Nanobody design against a Lacimicrobium DP-EP family protein

The target is a DP-EP family protein from Lacimicrobium, or possibly one domain of it: MTDTPQIEFKVTVDISVTPPVFTIYNQQGHIDNNPINVTENNTRIIYRLKDNNDGLKFIAPEVSDDPHGDITPSISEDGQTLTITDSDADNETICVRLVVIQANSPDTHYVSQDPQIRNRPPA

The starting binder is a 122-residue nanobody: QVQLQESGGGSVQAGGSLKLSCAASGRTSSINAMGWFRQAPGQDREFVATINRRGFPSYADSVKGRFTISRDNAKNTGYLQMNSLKPEDTAVYYCAALMRVPDVGHILSAYWGQGTQVTVSS

The predicted pose of the binder on its target:
């Protein structure tokens, strides 16, 4: 019951520059922009905002190249944690871009420059 | 060059339901997400919900579990189902089209409809 694969990251977002800069940190605190290879069904990928002095919250990510609808996002009550569940790791390349807003100016959406998660098909 | 046409507002008693619609026309292929914002008297305009092209919704905390956003891409129409309405939901509700800002490909800005009044009586 606890064998669901899980990968956790921390994210900073610099909205003082244009385009905004998203930086992904692994659990060791090192910058890790490598695509995530998902080979097991129901893999959970967790992003938590850190150093968030701008009042940022996650909203639903942009997803492309997911024709079978395998990506399910979920956002915590406080908007600080985004969880992405990839229900089927098989034969898909999926691009996911993180999206954040400022709570006090929610009519502007900030989108990550590069895909943050890719589901890579087997070679 | 997007036009947004809202409908479905009105008056209802607390605990009731309303469904808002927003029909988009013009350059609808440029719309990255559709959404709803609201403004009560004396308050700033507040985010309610958005739904992106893939159909993923996002909700403000105050409406989670009570409101449901959806879209029909064939009709270029967004919907907001509002259940369990409270007097605090009274506001002008604005449809929004979230579109990429020219020359800045990673920022989306809202383009607004005219608004529709929702009034919830105790």
């Amino acid at each position: 019951m606890t064998d669901t694969p899980q990968i956790e990251f921390k994210v900073t977002v610099d909205i003082s520059v244009t385009p905004p800069v998203f930086t992904i940190y692994n659990q060791q605190g090192h910058i890790d922009n490598n695509p995530i290879n998902v080979t097991e069904n129901n893999t959970r990928i967790i992003y938590r905002l850190k150093d968030n002095n701008d009042g940022l919250k996650f909203i639903a990510p942009e997803v492309s190249d997911d024709p079978h609808g395998d990506i399910t996002p979920s956002i915590s009550e406080d908007g600080q944690t985004l969880t992405i569940t990839d229900s089927d790791a098989d034969n898909e390349t999926i691009c996911v871009r993180l999206v954040v807003i400022q709570a006090n100016s929610p009519d502007t959406h900030y989108v990550s420059q590069d895909p943050q998660i890719r589901n890579r098909p087997p070679a | 060059q997007v036009q947004l046409q809202e409908s479905g507002g009105g008056s209802v008693q607390a605990g009731g339901s309303l469904k808002l619609s927003c029909a988009a026309s013009g350059r609808t292929s440029s719309i990255n997400a559709m959404g709803w914002f609201r403004q009560a008297p004396g308050q700033d305009r507040e985010f309610v919900a958005t739904i992106n092209r893939r159909g993923f919704p996002s909700y403000a905390d105050s409406v989670k579990g009570r409101f449901t956003i959806s879209r029909d891409n064939a009709k270029n129409t967004g919907y907001l189902q509002m259940n369990s309405l409270k007097p605090e939901d009274t506001a002008v509700y604005y449809c929004a089209a979230l579109m990429r800002v020219p020359d800045v490909g990673h920022i989306l800005s809202a383009y607004w409809g005219q608004g529709t009044q929702v009034t919830v009586s105790s």

Residues are numbered sequentially along each chain, without an antibody numbering scheme. The site spans several target strands and loops. The binder's CDR2 lies against the target's Ile59 to Asp66 stretch and Pro73. CDR3 pairs its backbone with the target's Asp107 to Val111 segment and reaches the Thr18 to Pro20 loop, while framework aromatics rest on the target's Pro106 and Asp107. Every structure and binding outcome here is computed, not measured.

The first trial is Ile107Leu, and computationally the binder carrying it binds unfavorably compared with the working design, at this point the starting sequence. Ile107, in CDR3, packs against the target's Pro20 and Tyr110. Leucine is just as large and hydrophobic but branches farther from the backbone, and the variant has no reliable pose. Isoleucine's shape, or its preference for an extended backbone, may matter here.

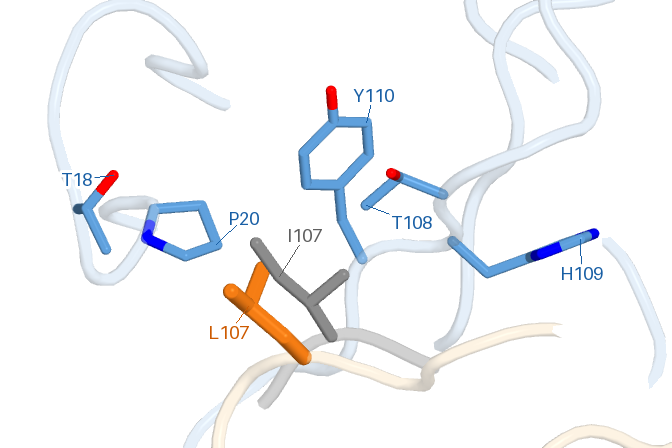
Ile107Leu near the target's Pro20 and Tyr110, with the old side chain gray, the new one orange and target residues blue. Only one of the repeated predictions is pictured each time, with dashes for its possible hydrogen bonds; the text counts only contacts that most of the models share.

For Arg100Lys, the predicted result is a loss in binding relative to the working design. Arg100, also in CDR3, forms a salt bridge with the target's Glu62, whereas the lysine variant cannot be placed with confidence. Since the charge is retained, arginine's longer reach or its flat, hydrogen-bonding guanidinium group is probably what counts.

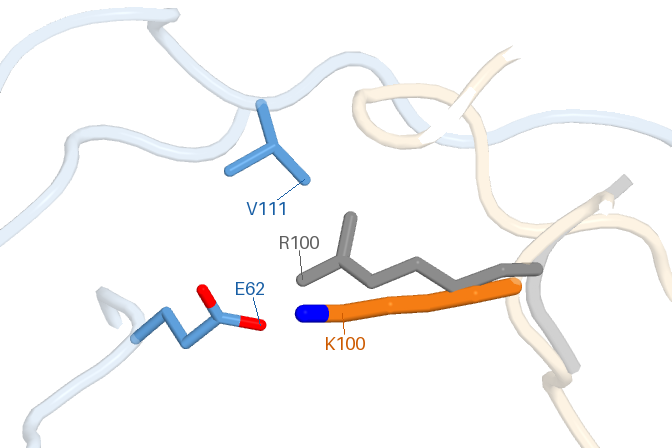
Arg100Lys with the target's Glu62 and Val111.

If Leu98Ser goes ahead, the working design is expected to remain by far the better binder. The CDR3 leucine rests on the target's His109, and with serine no dependable complex emerges. A short polar side chain plausibly leaves that ring uncovered.

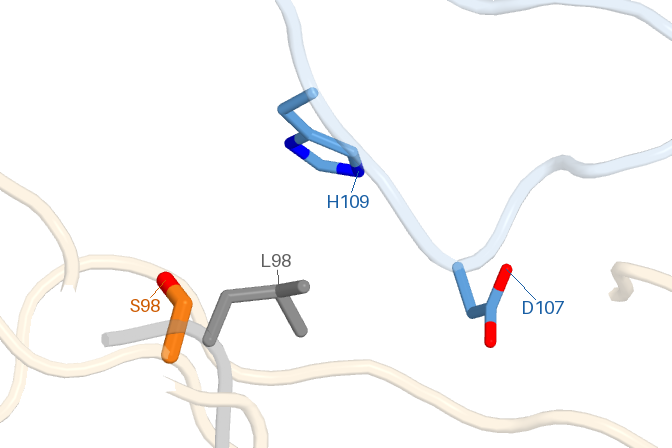
Leu98Ser laid onto the earlier design's pose, beside the target's Asp107 and His109.

When Phe56Trp is introduced, predicted binding improves. In CDR2, phenylalanine touches the target's Val63 and Pro73. Tryptophan keeps both and extends to Pro61 and Ile71, suggesting that this nonpolar patch has room for the broader indole ring. Trp56 joins the working design.

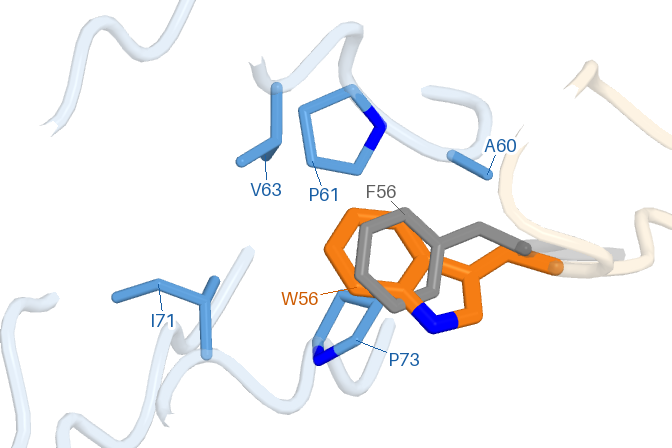
Phe56Trp among the target's Ala60, Pro61, Val63, Ile71 and Pro73.

Computationally, the binder carrying Arg54Gly/Leu108Arg binds far less favorably than the working design. Arg54 in CDR2 makes a salt bridge with the target's Asp66. Leu108 in CDR3 shares a backbone hydrogen bond with the target's His109 and packs on His109 and Val111. The variant, which has no convincing pose, both removes a charge pair and puts a charge at a packing position. Either could be responsible.

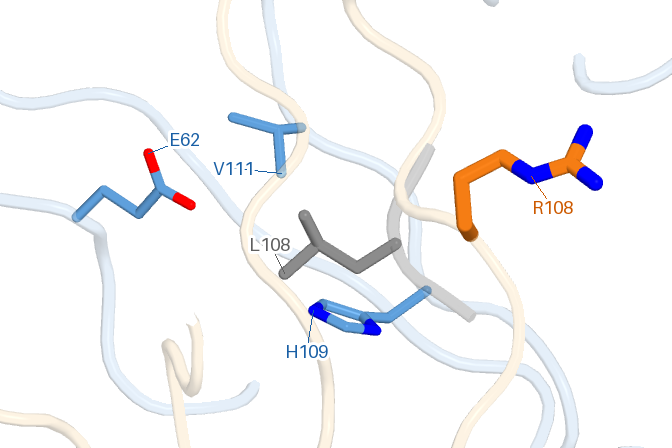
Leu108Arg near the target's Glu62, His109 and Val111.

The His106Glu trial gives a predicted gain in binding over the working design. The CDR3 histidine lies against the target's Pro19, Pro20 and Gln113, with a backbone hydrogen bond to Val111. Glutamate preserves these contacts, packs on Val111 too, and hydrogen-bonds to Gln113. Its flexible stem seems to suit the nonpolar surface while its carboxylate reaches a polar partner. Glu106 is carried forward.

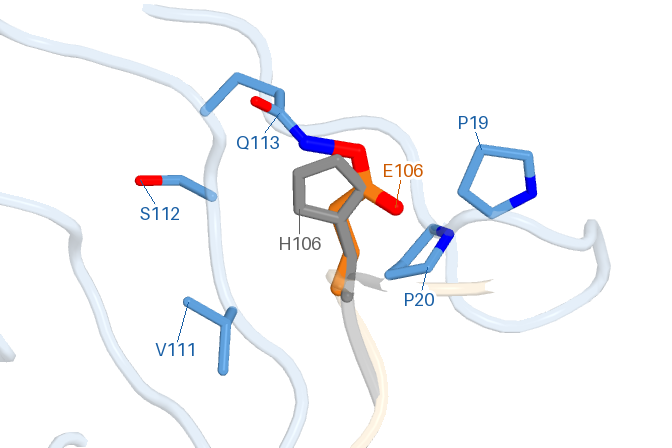
His106Glu with the target's Pro19, Pro20, Val111, Ser112 and Gln113.

With Leu98Tyr/Ala110Pro, the working design is expected to stay the better binder. Tyr98 keeps the contact with the target's His109, adds packing on Asp107 and hydrogen-bonds to its backbone. Pro110, in CDR3, still touches Asp107 but loses alanine's backbone hydrogen bond to it, consistent with proline having no amide hydrogen. Elsewhere, the binder's Arg100 gives up the target's Glu62, which bonds to Asn32 of CDR1 instead, and the binder's Val104 leaves the target's Thr18 and Pro19. These losses may outweigh the gains, but the trial cannot separate the two changes.

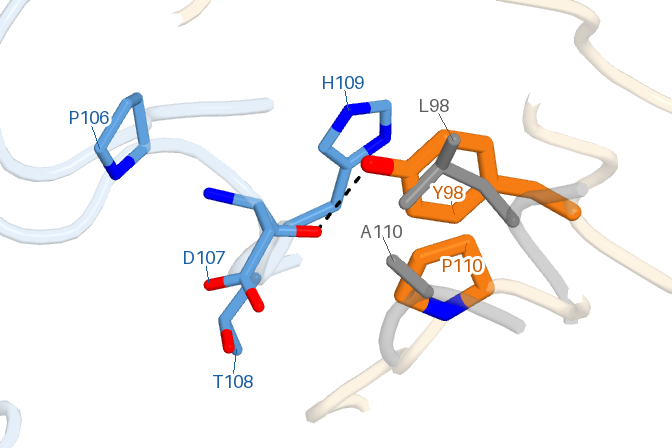
Leu98Tyr/Ala110Pro beside the target's Pro106 to His109 segment.

When Leu108Ala is introduced, modelled binding is greatly weakened. Alanine retains the backbone bond and packing with the target's His109 but no longer reaches Val111, and the pose shifts. The binder's Arg100 loses its salt bridge, framework residues Phe37 and Phe47 slip off the target's Asp107 and Pro106 respectively, and the binder's Asp61 comes near the like-charged target Glu77. Leucine's bulk appears to help seat the whole binder.

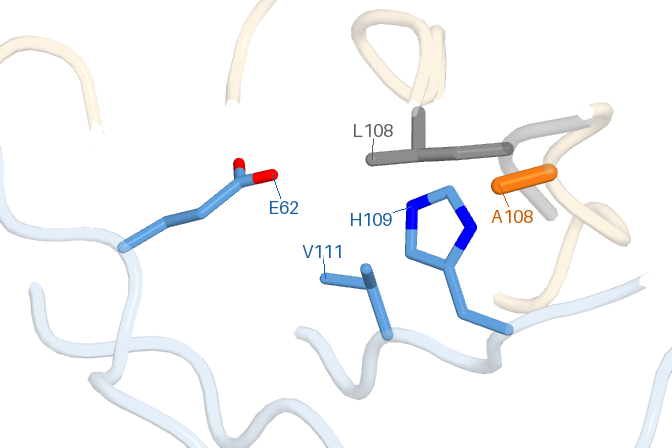
Leu108Ala with the target's Glu62, His109 and Val111.

Computationally, the binder carrying Leu98Phe binds much less favorably than the working design. Leucine's packing on the target's His109 gives way to a model with no settled pose. An aromatic ring is a reasonable partner for histidine, and the contacts do not explain the result.

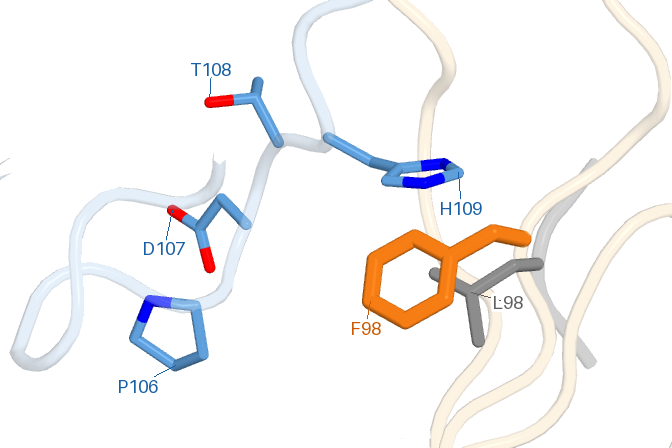
Leu98Phe next to the target's Pro106, Asp107, Thr108 and His109.

For Asn52Ile/Glu106Trp, the predicted result is a large loss in binding relative to the working design. Asn52 in CDR2 hydrogen-bonds to the backbone of the target's Pro61, which an isoleucine side chain cannot do. Tryptophan, meanwhile, puts a bulky ring where glutamate fits among the target's Pro19, Pro20, Val111 and Gln113. The binder's placement becomes uncertain, and either change may contribute.

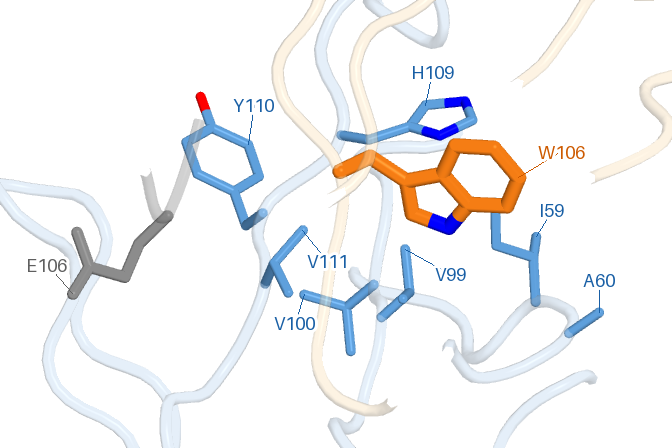
Glu106Trp laid onto the earlier design's pose, with target residues including Ile59, Ala60, His109, Tyr110 and Val111.

If Arg100Ile/Glu106Asp goes ahead, the working design is expected to outperform it by a wide margin. Isoleucine cannot replace the salt bridge to the target's Glu62, and aspartate keeps glutamate's charge on a shorter stem that may fall short of the target's Gln113. With no trustworthy pose and two changes, both explanations remain tentative.

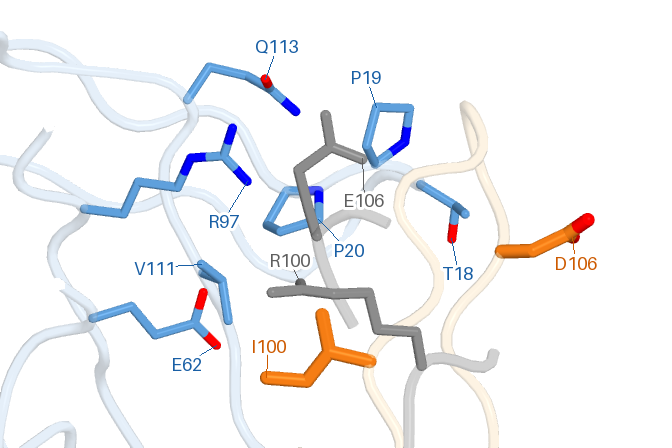
Arg100Ile/Glu106Asp laid onto the earlier design's pose, near the target's Pro19, Pro20, Glu62, Arg97 and Gln113.

When Leu108Phe is introduced, predicted binding falls sharply, and no well-defined complex results. The rigid ring may not fit where leucine meets the target's His109 and Val111. Together with the alanine result, this suggests a space with a narrow tolerance for size and shape.

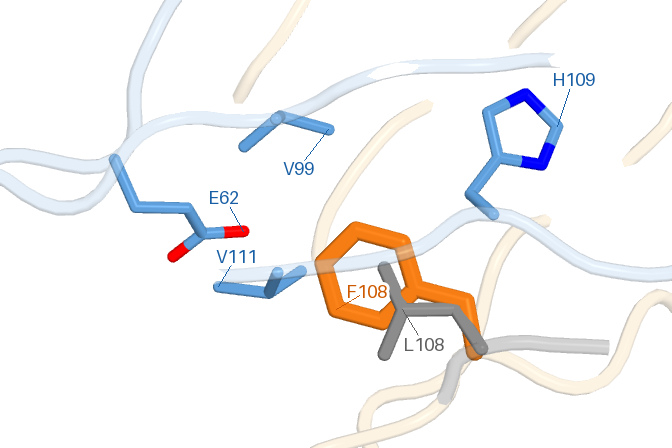
Leu108Phe among the target's Glu62, Val99, His109 and Val111.

Computationally, the binder carrying Leu98Phe/Gly105Asp binds favorably compared with the working design. Phe98 now packs on the target's Asp107 as well as His109. In CDR3, Gly105 has no consistent target contact, whereas Asp105 forms a salt bridge with the target's Arg97. Because Leu98Phe alone fares much worse in the same background, Asp105 makes the difference, perhaps by anchoring the loop so that the ring can settle. Asp105 is untested with Leu98, so whether phenylalanine adds anything is unknown. Both changes enter the working design.

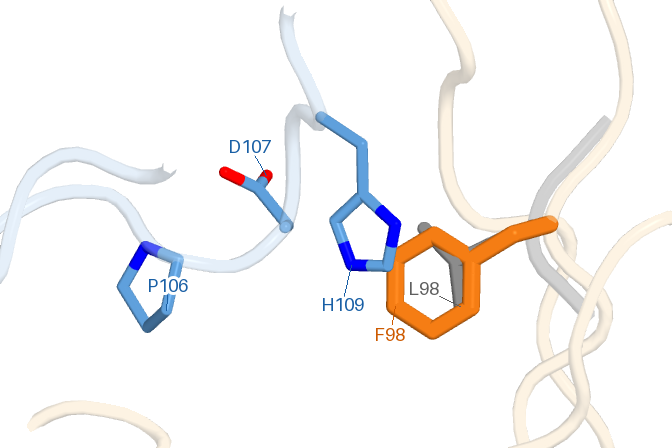
Leu98Phe against the target's Pro106, Asp107 and His109.

The Asn52Asp/Glu106Gln trial gives a large predicted loss in binding relative to the working design, with no clear pose. Both changes preserve shape but alter charge. Aspartate lacks the amide with which Asn52 can donate a hydrogen bond to the target's Pro61 backbone, and it adds negative charge near the target's Glu62. Glutamine removes the charge from the side chain packed by the target's Pro19 and Pro20. Their individual effects are unresolved.

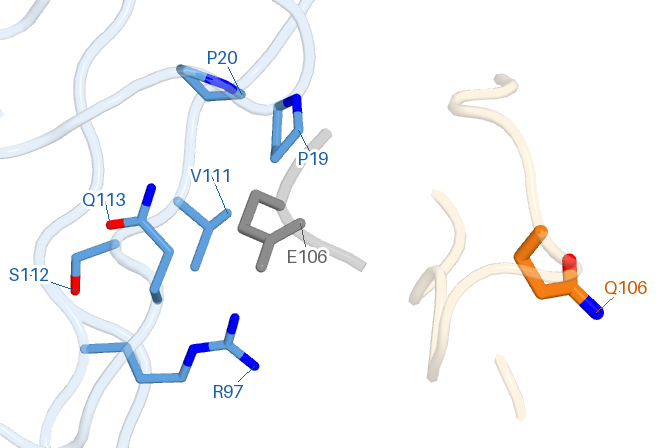
Glu106Gln laid onto the earlier design's pose, with the target's Pro19, Pro20, Arg97, Val111 and Gln113.

If Ala110Thr goes ahead, the working design is expected to be much the better binder. Threonine still touches the target's Asp107 and hydrogen-bonds to its backbone, but alanine's backbone-to-backbone bond is gone. The binder's Phe37 and Phe98 lose Asp107, and its Phe47 moves from the target's Pro106 to Ile101. The branched side chain seems to disturb this cluster, and the new contacts apparently do not compensate.

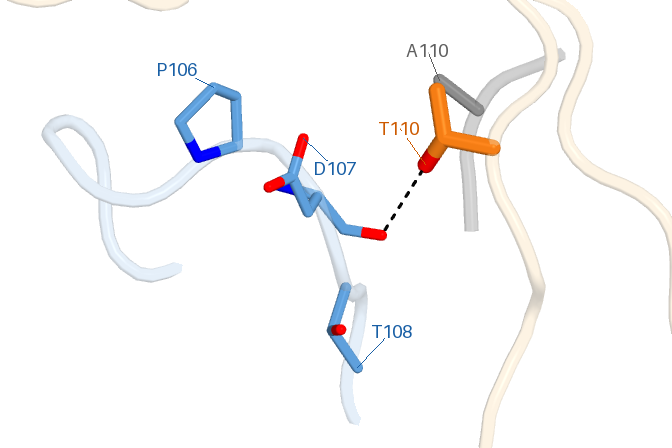
Ala110Thr beside the target's Pro106, Asp107 and Thr108.

The best design overall carries Phe56Trp/Leu98Phe/Gly105Asp/His106Glu. It has a confidently modelled interface and is predicted to bind far better than the starting nanobody. Its sequence is: QVQLQESGGGSVQAGGSLKLSCAASGRTSSINAMGWFRQAPGQDREFVATINRRGWPSYADSVKGRFTISRDNAKNTGYLQMNSLKPEDTAVYYCAAFMRVPDVDEILSAYWGQGTQVTVSS

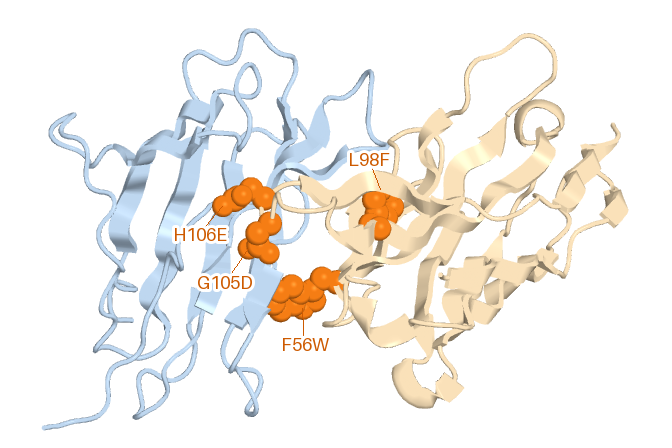
The final complex, with the target pale blue, the binder pale orange and the side chains that differ from the start as orange spheres.

The predictions favor a binder whose CDR3 backbone pairs with the target's Val111, His109 and Asp107 through positions 106, 108 and 110. Along that stretch they prefer glutamate at 106, isoleucine at 107, leucine at 108 and a small alanine at 110. Glu106 keeps its packing in the final model but not its hydrogen bond to Gln113, so that bond should not be relied on. The binder's Phe37, Phe47 and Trp112, none of them varied, cover the target's Pro106 and Asp107.

Around this core, the models favor tryptophan at 56 for the target's Pro61, Val63, Ile71 and Pro73 patch, arginine at 100 for its Glu62, and aspartate at 105 for its Arg97. Position 98 suits a hydrophobic residue against the target's His109, with phenylalanine supported only alongside Asp105. Asn52 and Arg54 are worth keeping for their polar contacts, although each is only ever changed in a pair. The predictions argue against serine at 98, shrinking or enlarging Leu108, disrupting the backbone bond at 110, and assuming that conservative swaps such as Ile107Leu or Arg100Lys are harmless.